# Reading an antibody interface through its mutations

The target was DNA-directed RNA polymerase subunit epsilon from Lactococcus lactis subsp. lactis.

Target sequence: MIFKVFYQKDNTRSPRRETTEALYLDLDVATKEEGVILARELLAKNTAYHVEFIDSLSDESVEYEKETGVFEITSF

Starting antibody Fv, numbered sequentially along each chain: VH: QITLKESGPTLVKPTQTLTLTCTFSGFSLDKFLVIDSWIRQPPGKALEWLALITFFGSKYNNPSLKSRLTVTKDTSKNQVVLTMTNMDPVDTATYYCARWGLHPGSEYWGQGTLVTVSS VL: DIQMTQSPSSLSTSVGDRVTITCRASQGIDYYLAWYQQKPGKAPKLLIYEASSLQSGVASRFSGSGSGTDFTFTISSLQPEDVATYFCQQRFSFLFTFGQGTKLEIK

Structure prediction before any mutation:
Amino acid sequence: MIFKVFYQKDNTRSPRRETTEALYLDLDVATKEEGVILARELLAKNTAYHVEFIDSLSDESVEYEKETGVFEITSF
Amino acid sequence: QITLKESGPTLVKPTQTLTLTCTFSGFSLDKFLVIDSWIRQPPGKALEWLALITFFGSKYNNPSLKSRLTVTKDTSKNQVVLTMTNMDPVDTATYYCARWGLHPGSEYWGQGTLVTVSS
Amino acid sequence: DIQMTQSPSSLSTSVGDRVTITCRASQGIDYYLAWYQQKPGKAPKLLIYEASSLQSGVASRFSGSGSGTDFTFTISSLQPEDVATYFCQQRFSFLFTFGQGTKLEIK
Repeated sequence: MIFKVFYQKDNTRSPRRETTEALYLDLDVATKEEGVILARELLAKNTAYHVEFIDSLSDESVEYEKETGVFEITSF
Repeated sequence: QITLKESGPTLVKPTQTLTLTCTFSGFSLDKFLVIDSWIRQPPGKALEWLALITFFGSKYNNPSLKSRLTVTKDTSKNQVVLTMTNMDPVDTATYYCARWGLHPGSEYWGQGTLVTVSS
Repeated sequence: DIQMTQSPSSLSTSVGDRVTITCRASQGIDYYLAWYQQKPGKAPKLLIYEASSLQSGVASRFSGSGSGTDFTFTISSLQPEDVATYFCQQRFSFLFTFGQGTKLEIK
């Protein structure tokens, strides 16, 4: 199940749209709710990112992200 | 400044479907990466988060109410709509809509609407 | 589900006193905790986000601390306008579970 994570690299700054970044996780979970929890745990353990939001992507949304942007799975 | 207002029936009968509309007005802060939510509060009790819809249309429902809740968003009308099926007297509460943005000063709540469920 | 337990459930104190409210999560939620103020007949107002960050336009007498499972909300010097019910909320999961609230009154 694919999750999109929105984050800021700089925890000392007020979050802004221009500094918001995204990454993608491929997680082996039964539900998107479990996936959000696992994603937060992984990001907290492996990064200093200020995580703003995490959401699951449907198959259609994944295809859209591949067509319109840089889609690359992040692994920890 | 953005303002939110809940509208819909204030009295529903048991088994009926509740439809509430949240209408956004005023100056909008950044609409990118916002979350639009519905929250309820039974009289004298804790707040309960019901459902949300994200900027890109992803929907999350409270698992205890999952099959009863539908949230939709109409960006052309600046509206978010909650539908809740099979209403029961225990669902009597004040219902709030809220918008959570990722930027300072970007969380807004409606004033709330009391929905009473009785025969 | 992540449960949020607040303590105390109610508190009565004097203007100028330091007020401390605690919130415990049933599992680790890192810093994904918010504090709200709610006055009778009004919608909740966000005071503190991400455990310790003060929301814009909120008075500096309000502060928050903690991470993981144990969180503290403090009013450094109670003012008459601070009479309200205070809620914590976790934002670690999509459910956004609230604590049961702490009713704050002035003697």

All structures and binding effects were computed, not measured.

## Step 1

Heavy-chain p.Thr54Met + light-chain p.Tyr32Asp was predicted to impair binding severely, so the starting design remained the baseline. Thr54 had rested against target Phe53 and Asp55, while Tyr32 had packed against and hydrogen-bonded to target Arg40. The mutant had no reliable pose, so neither mutation could be singled out.

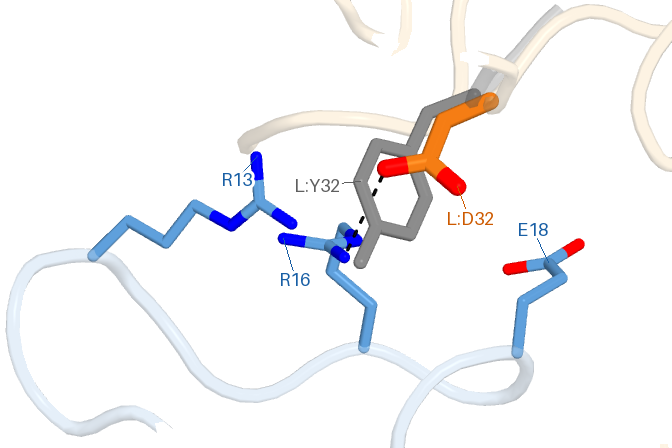
Light-chain p.Tyr32Asp, with the old binder overlaid on the new pose: old side chain gray, new one orange, and target Arg13, Arg16 and Glu18 blue. Here and below, any dashes link polar atoms that lie close in one sampled model; the discussion ignores those that don't recur across predictions.

## Step 2

Heavy-chain p.His103Val + light-chain p.Glu50His + light-chain p.Phe92Asp was computed to be highly unfavorable and was dropped. His103 had hydrogen-bonded to the target backbone at Pro15 and Arg17, and Glu50 to target His50. Phe92 had covered target Ile37, Arg40 and Glu41. An aspartate there might repel Glu41, although the new pose was too uncertain to tell.

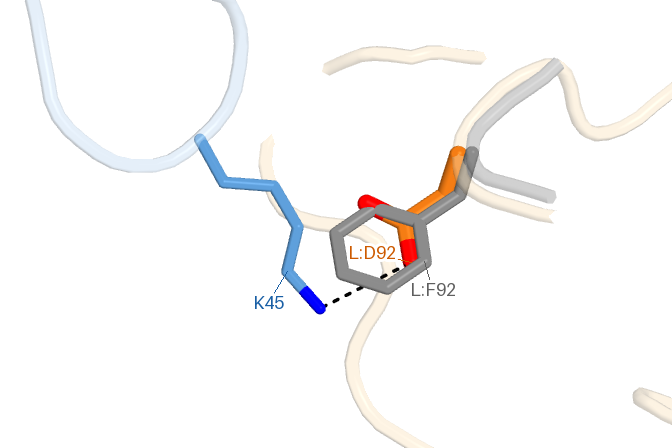
Light-chain p.Phe92Asp near target Lys45, with the old binder overlaid on the new pose.

## Step 3

With heavy-chain p.Phe32Ser + heavy-chain p.Ser58Leu + light-chain p.Phe92Asn, the Fv was expected to be a much weaker binder, and the baseline stood. The mutations removed the Phe32 ring from target Arg17, the Ser58 hydrogen bond to target Asp55, and the Phe92 ring from the target helix. No dependable pose emerged.

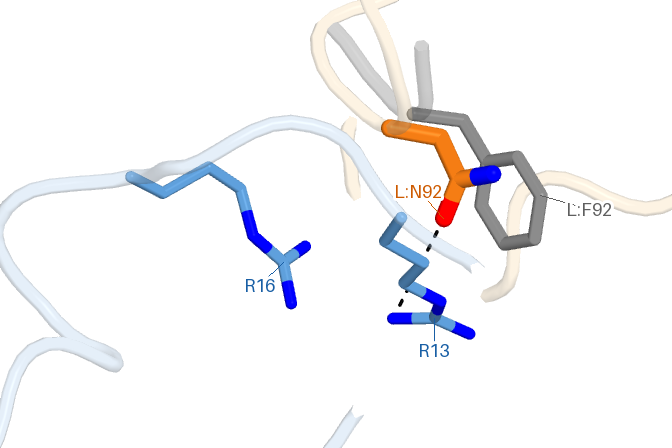
Overlay of light-chain p.Phe92Asn, with target Arg13 and Arg16.

## Step 4

Heavy-chain p.Tyr60Gln + heavy-chain p.Leu102Asn + light-chain p.Glu50Asn was predicted to bind far more weakly and was discarded. Tyr60 had lain against target Lys32 and Val36 and hydrogen-bonded to Asp55. Leu102 had contacted target Glu52, and Glu50 target His50. Polar amides may have supplied too little packing surface, but the mutant's placement was unresolved.

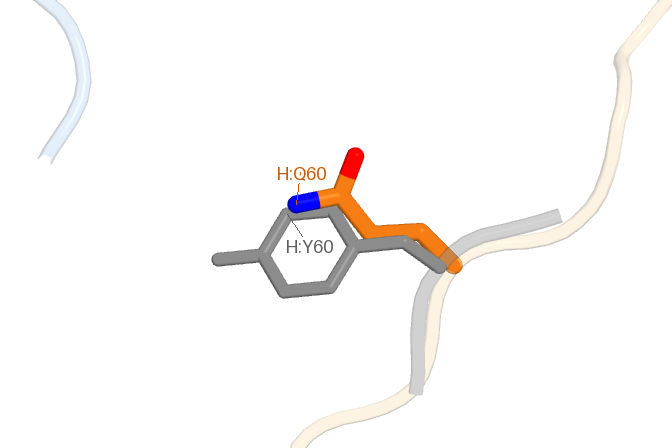
Overlay of heavy-chain p.Tyr60Gln, with no target residue near enough to draw.

## Step 5

Heavy-chain p.Phe32Glu + light-chain p.Tyr32Phe + light-chain p.Phe92Gln was computed to be strongly unfavorable, leaving the baseline unchanged. Target Arg40 lost both the Tyr32 hydroxyl and the Phe92 ring as partners. The new glutamate could in principle have paired with target Arg17, but there was no trustworthy pose to support that.

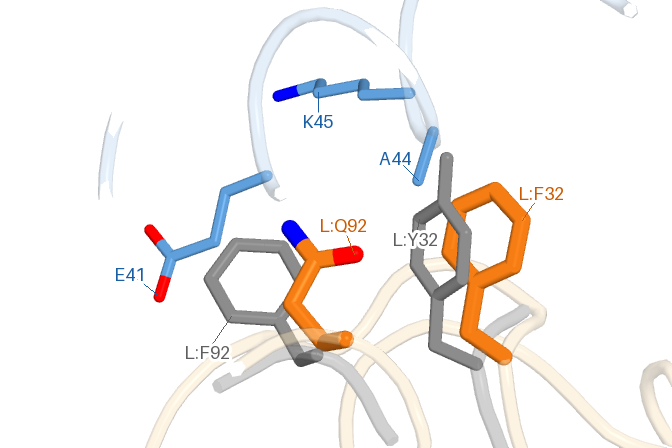
Overlay of light-chain p.Phe92Gln + p.Tyr32Phe, with target Glu41, Ala44 and Lys45.

## Step 6

Heavy-chain p.Ser58Leu + p.Leu102Asn was predicted to impair binding greatly and was rejected. Leucine could not replace the serine's hydrogen bond to target Asp55, and asparagine offered less nonpolar surface toward target Glu52. Even with every aromatic residue intact, this pair left the pose undefined.

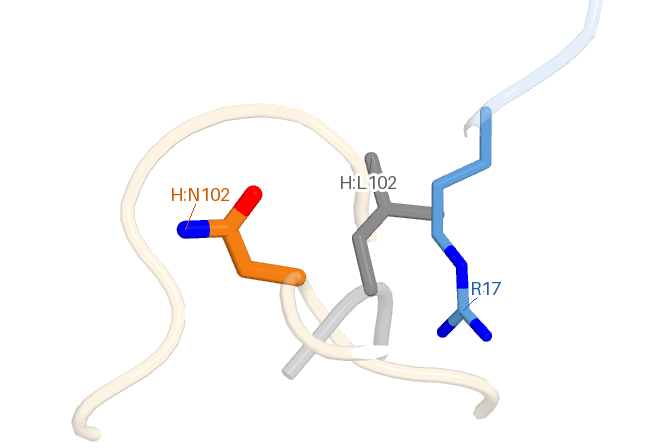
Overlay of heavy-chain p.Leu102Asn, with target Arg17.

## Step 7

Heavy-chain p.Thr54Val + light-chain p.Tyr31Leu + light-chain p.Phe92Gln was expected to be a weaker binder and was not kept. Valine preserved the shape of Thr54, and Tyr31 had only grazed target Tyr49, His50 and Val51. That made the missing Phe92 ring a plausible cause, though it was not isolated and the new pose was unreliable.

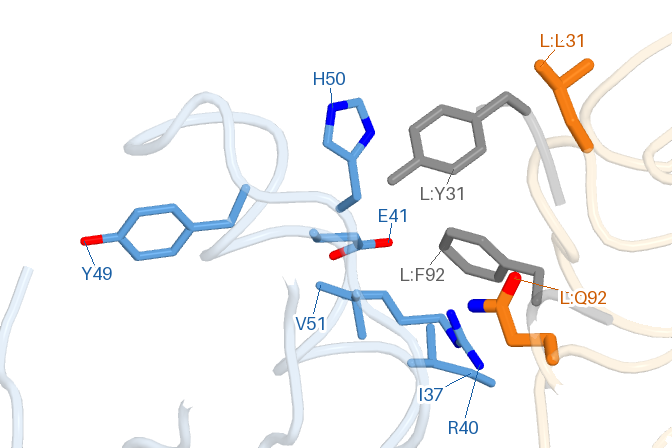
Light-chain p.Phe92Gln + p.Tyr31Leu, with target Ile37, Arg40, Glu41, Tyr49, His50 and Val51.

## Step 8

Heavy-chain p.Phe56His + heavy-chain p.Ser58His + light-chain p.Gln27Trp was predicted to bind much more weakly, so the baseline held. Phe56 had packed against target Phe6, Phe53 and Asp55, beside the Ser58 hydrogen bond, whereas Gln27 had only brushed target Ile37 and Glu41. Histidines may have suited the target's strand surface poorly, but no firm pose showed how.

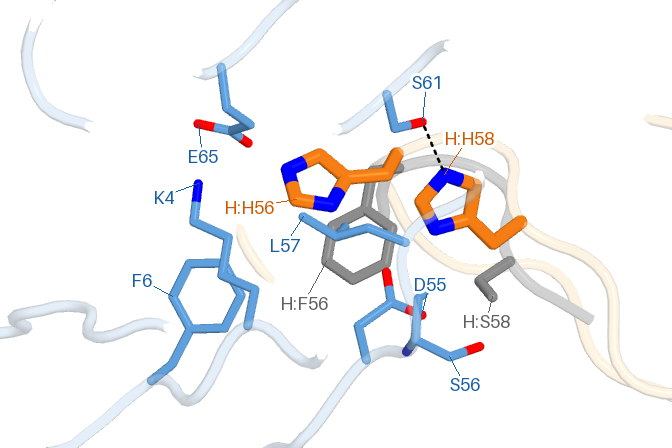
Heavy-chain p.Phe56His + p.Ser58His, with target residues including Lys4, Phe6, Asp55 and Ser56.

## Step 9

Heavy-chain p.Ile35Val + p.Tyr60Trp + p.His103Ile was computed to be roughly neutral and was not carried forward. Val35 still touched target Phe53. Trp60 lay against target Lys32 and Glu33, but heavy-chain positions 58 and 60 both lost their hydrogen bonds to target Asp55. Ile103 packed against target Pro15 and Arg17 without histidine's backbone bonds. New packing, including heavy-chain Trp100 on target Phe53, may have offset these losses.

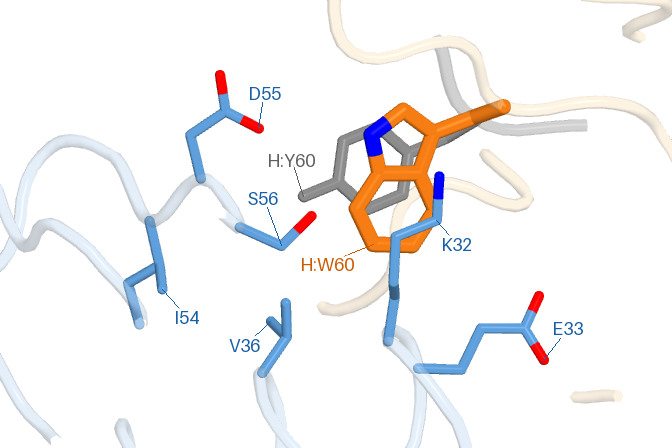
Heavy-chain p.Tyr60Trp, with target residues including Lys32, Glu33, Val36 and Asp55.

## Step 10

Heavy-chain p.Phe32Trp + p.Thr54Asp + p.Leu102Tyr was predicted to impair binding sharply and was dropped. Asp54 put a negative charge where threonine had touched target Asp55, while bulkier side chains replaced those against target Arg17 and Glu52. Repulsion and crowding were both plausible, but the mutant could not be placed reliably.

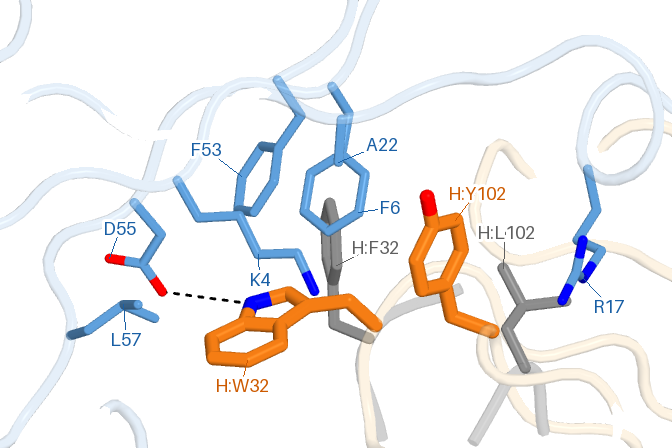
Overlay of heavy-chain p.Leu102Tyr + p.Phe32Trp, with target residues including Phe6, Arg17, Phe53 and Asp55.

## Step 11

Heavy-chain p.Thr54Trp + light-chain p.Phe94Tyr was predicted to improve binding and became the baseline. Phe94 had made no consistent contact, whereas Tyr94 packed against target Val36 and Phe53 and hydrogen-bonded to the Ile54 backbone. Trp54 reached target Phe6 as well as Phe53 and Asp55.

The pose shifted, and target Arg17 exchanged its salt bridge with heavy-chain Asp30 for packing against heavy-chain Leu33 and Phe55. Either mutation could have driven the gain by covering more nonpolar surface.

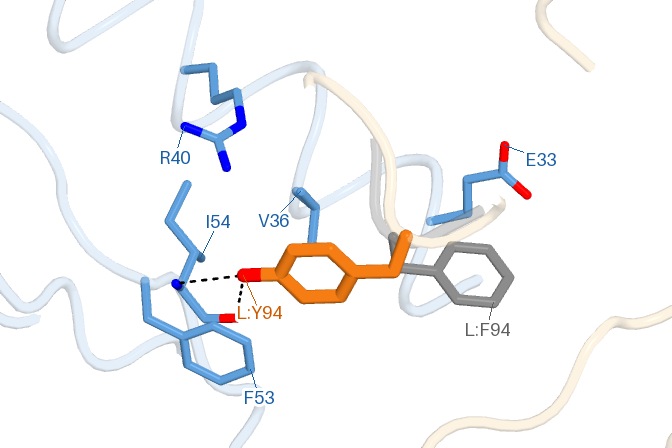
Light-chain p.Phe94Tyr, with target Glu33, Val36, Arg40, Phe53 and Ile54.

## Step 12

Heavy-chain p.Phe32Trp + heavy-chain p.Leu102Lys + light-chain p.Glu50Leu left predicted binding about the same and was not adopted. Lys102 formed a salt bridge with target Glu52 and a hydrogen bond to Asn11. Trp32 retained target Ser14 and Arg16 but lost Pro15, and Leu50 gave up a faint contact with target His50. Heavy-chain Tyr60 also lost its bond to target Asp55, so gains and losses may have cancelled.

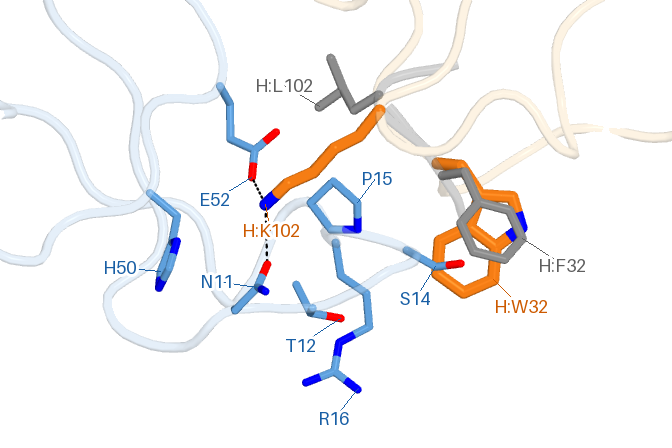
Overlay of heavy-chain p.Leu102Lys + p.Phe32Trp, with target residues including Asn11, Ser14, Pro15, Arg16 and Glu52.

## Step 13

Heavy-chain p.Lys31Thr + heavy-chain p.His103Ser + light-chain p.Tyr94Phe was computed to be very unfavorable, and the baseline stayed. Replacing Lys31 removed a like charge near target Arg16, which might have helped. However, serine lacked the bulk that His103 had laid against target Arg13 and Pro15, and Phe94 lacked the hydroxyl to bond with target Ile54. The resulting pose was uncertain.

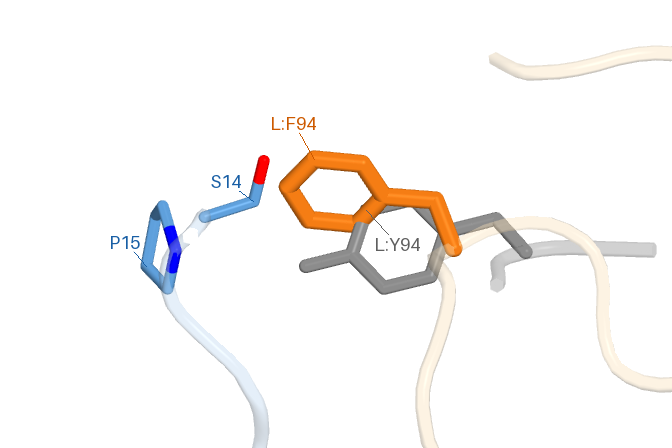
Overlay of light-chain p.Tyr94Phe, with target Ser14 and Pro15.

## Step 14

With heavy-chain p.Trp54Thr + heavy-chain p.His103Ile + light-chain p.Phe92Tyr, the Fv was expected to be a stronger binder, and all three mutations entered the baseline. In a shifted pose, the restored Thr54 lost target Phe6 but hydrogen-bonded to Asp55, while heavy-chain Leu33 and Phe56 settled against target Phe53.

Ile103 only skimmed target Pro15. Tyr92 matched phenylalanine, packing against target Ile37 and Arg40 and bonding to Arg40 through its own backbone. The contacts at these two positions did not explain the gain.

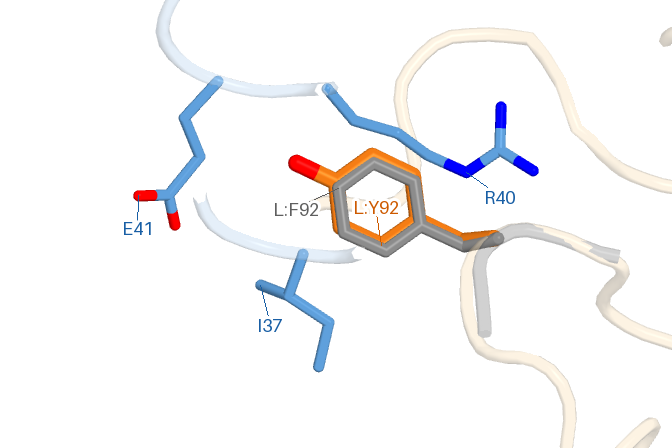
Light-chain p.Phe92Tyr, with target Ile37, Arg40 and Glu41.

## Step 15

Light-chain p.Tyr92Phe + p.Tyr94Phe was predicted to bind far more weakly, so both tyrosines stayed. Only two hydroxyls had been removed. Position 92 kept its contacts, while Phe94 packed against target Val36, Phe53 and Ile54 but lost the hydrogen bond to the Ile54 backbone. That loss may have mattered, although heavy-chain contacts also rearranged and the two mutations were not separated.

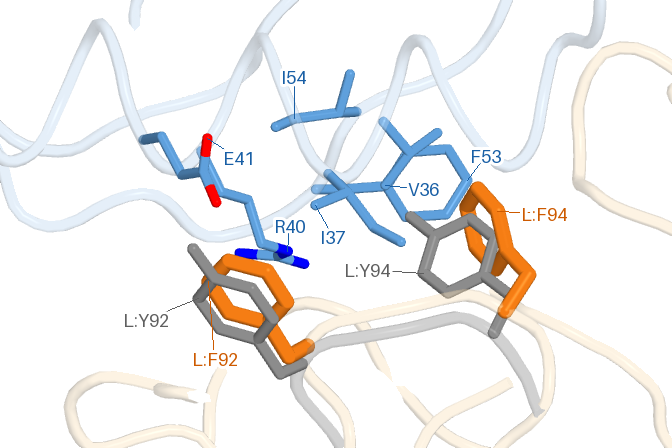
Light-chain p.Tyr92Phe + p.Tyr94Phe, with target Val36, Ile37, Arg40, Glu41, Phe53 and Ile54.

## Step 16

Heavy-chain p.Ile35Val + heavy-chain p.Leu102Val + light-chain p.Tyr94Thr was predicted to bind more tightly and became the baseline. Val35 stayed against target Phe53. Position 102 moved from target Pro15 and Glu52 to Phe6 and Phe53, plausibly better partners for a nonpolar side chain.

Thr94 packed against target Glu33 and Val36 without bonding to Ile54, so that bond was dispensable here. Heavy-chain Ser58 and Tyr60 gained hydrogen bonds to target Ser56. The three smaller side chains may together have let the Fv seat better.

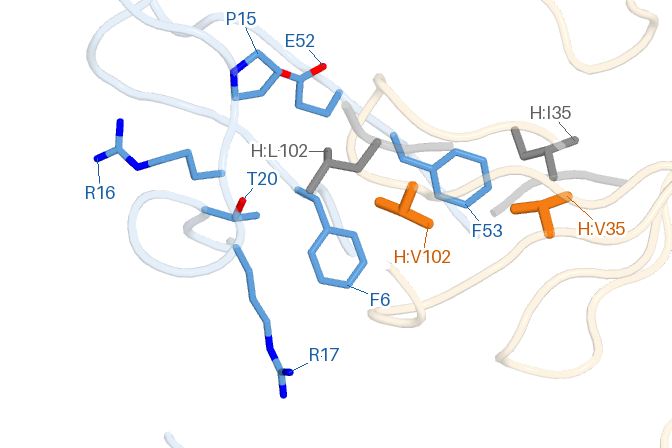
Heavy-chain p.Leu102Val + p.Ile35Val, with target residues including Phe6, Pro15, Glu52 and Phe53.

## Step 17

Heavy-chain p.Ile103Lys + light-chain p.Tyr31Ile + light-chain p.Tyr32Trp was computed to be strongly unfavorable and was rejected. Ile103 had touched target Pro15, Arg16 and Thr20, but lysine retained only Pro15, perhaps repelled by nearby arginines. Tyr31 had hydrogen-bonded to target His50, Tyr32 to target Arg40, and both to the target's Val51 backbone. Ile31 made no lasting contact, and Trp32 packed against all three residues without those bonds.

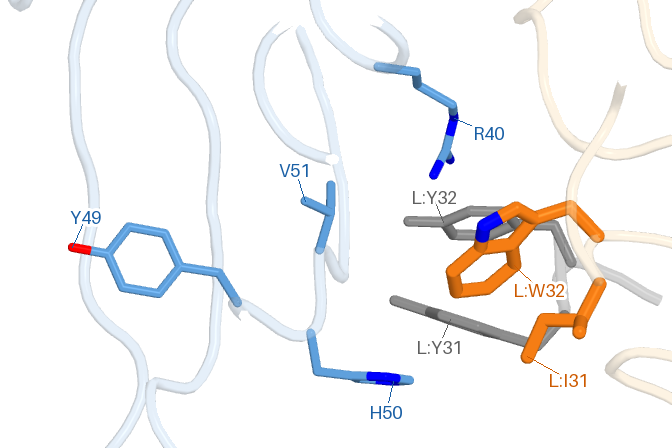
Light-chain p.Tyr32Trp + p.Tyr31Ile, with target Arg40, Tyr49, His50 and Val51.

## The final design and what the predictions favored

Step 16 gave the best design, expected to be a much stronger binder than the start, with a confidently modelled interface. Its net mutations were heavy-chain p.Ile35Val + p.Leu102Val + p.His103Ile and light-chain p.Phe92Tyr + p.Phe94Thr.

Final sequence: VH: QITLKESGPTLVKPTQTLTLTCTFSGFSLDKFLVVDSWIRQPPGKALEWLALITFFGSKYNNPSLKSRLTVTKDTSKNQVVLTMTNMDPVDTATYYCARWGVIPGSEYWGQGTLVTVSS VL: DIQMTQSPSSLSTSVGDRVTITCRASQGIDYYLAWYQQKPGKAPKLLIYEASSLQSGVASRFSGSGSGTDFTFTISSLQPEDVATYFCQQRYSTLFTFGQGTKLEIK

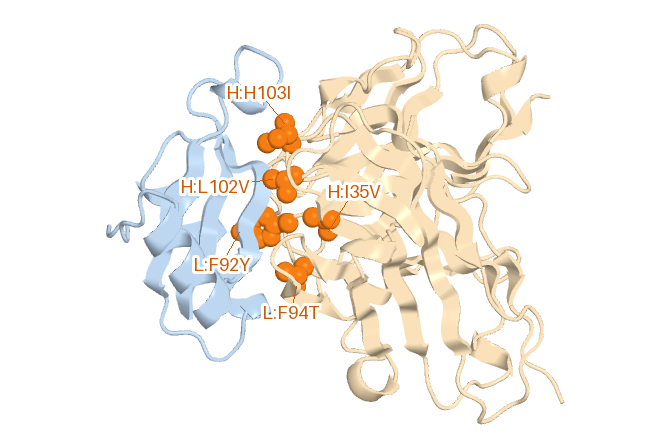
The final complex, with the target pale blue, the binder pale orange and side chains that differ from the start as orange spheres.

Because every step combined mutations, preferences at single positions remained inferences. On the heavy chain, the predictions favored nonpolar cover for target Phe6 and Phe53, supplied by Leu33, Val35, Phe56, Trp100 and Val102. Beside that patch, they favored hydroxyl-bearing Thr54, Ser58 and Tyr60 for hydrogen bonds around target Asp55 and Ser56. Heavy-chain Phe32, Ile103 and Pro104 packed along target Pro15 to Arg17.

On the light chain, the predictions favored tyrosines at 31 and 32 for bonds to target Arg40, His50 and the Val51 backbone, and Tyr92 over target Ile37 and Arg40. At position 94, beside target Val36, designs with threonine or tyrosine fared better than those with phenylalanine.

The choices to avoid, seen only in combinations predicted to impair binding, included Asp, Asn or Gln at light-chain 92, replacements for light-chain Tyr31 or Tyr32, Leu or His at heavy-chain 58, and Asn at heavy-chain 102.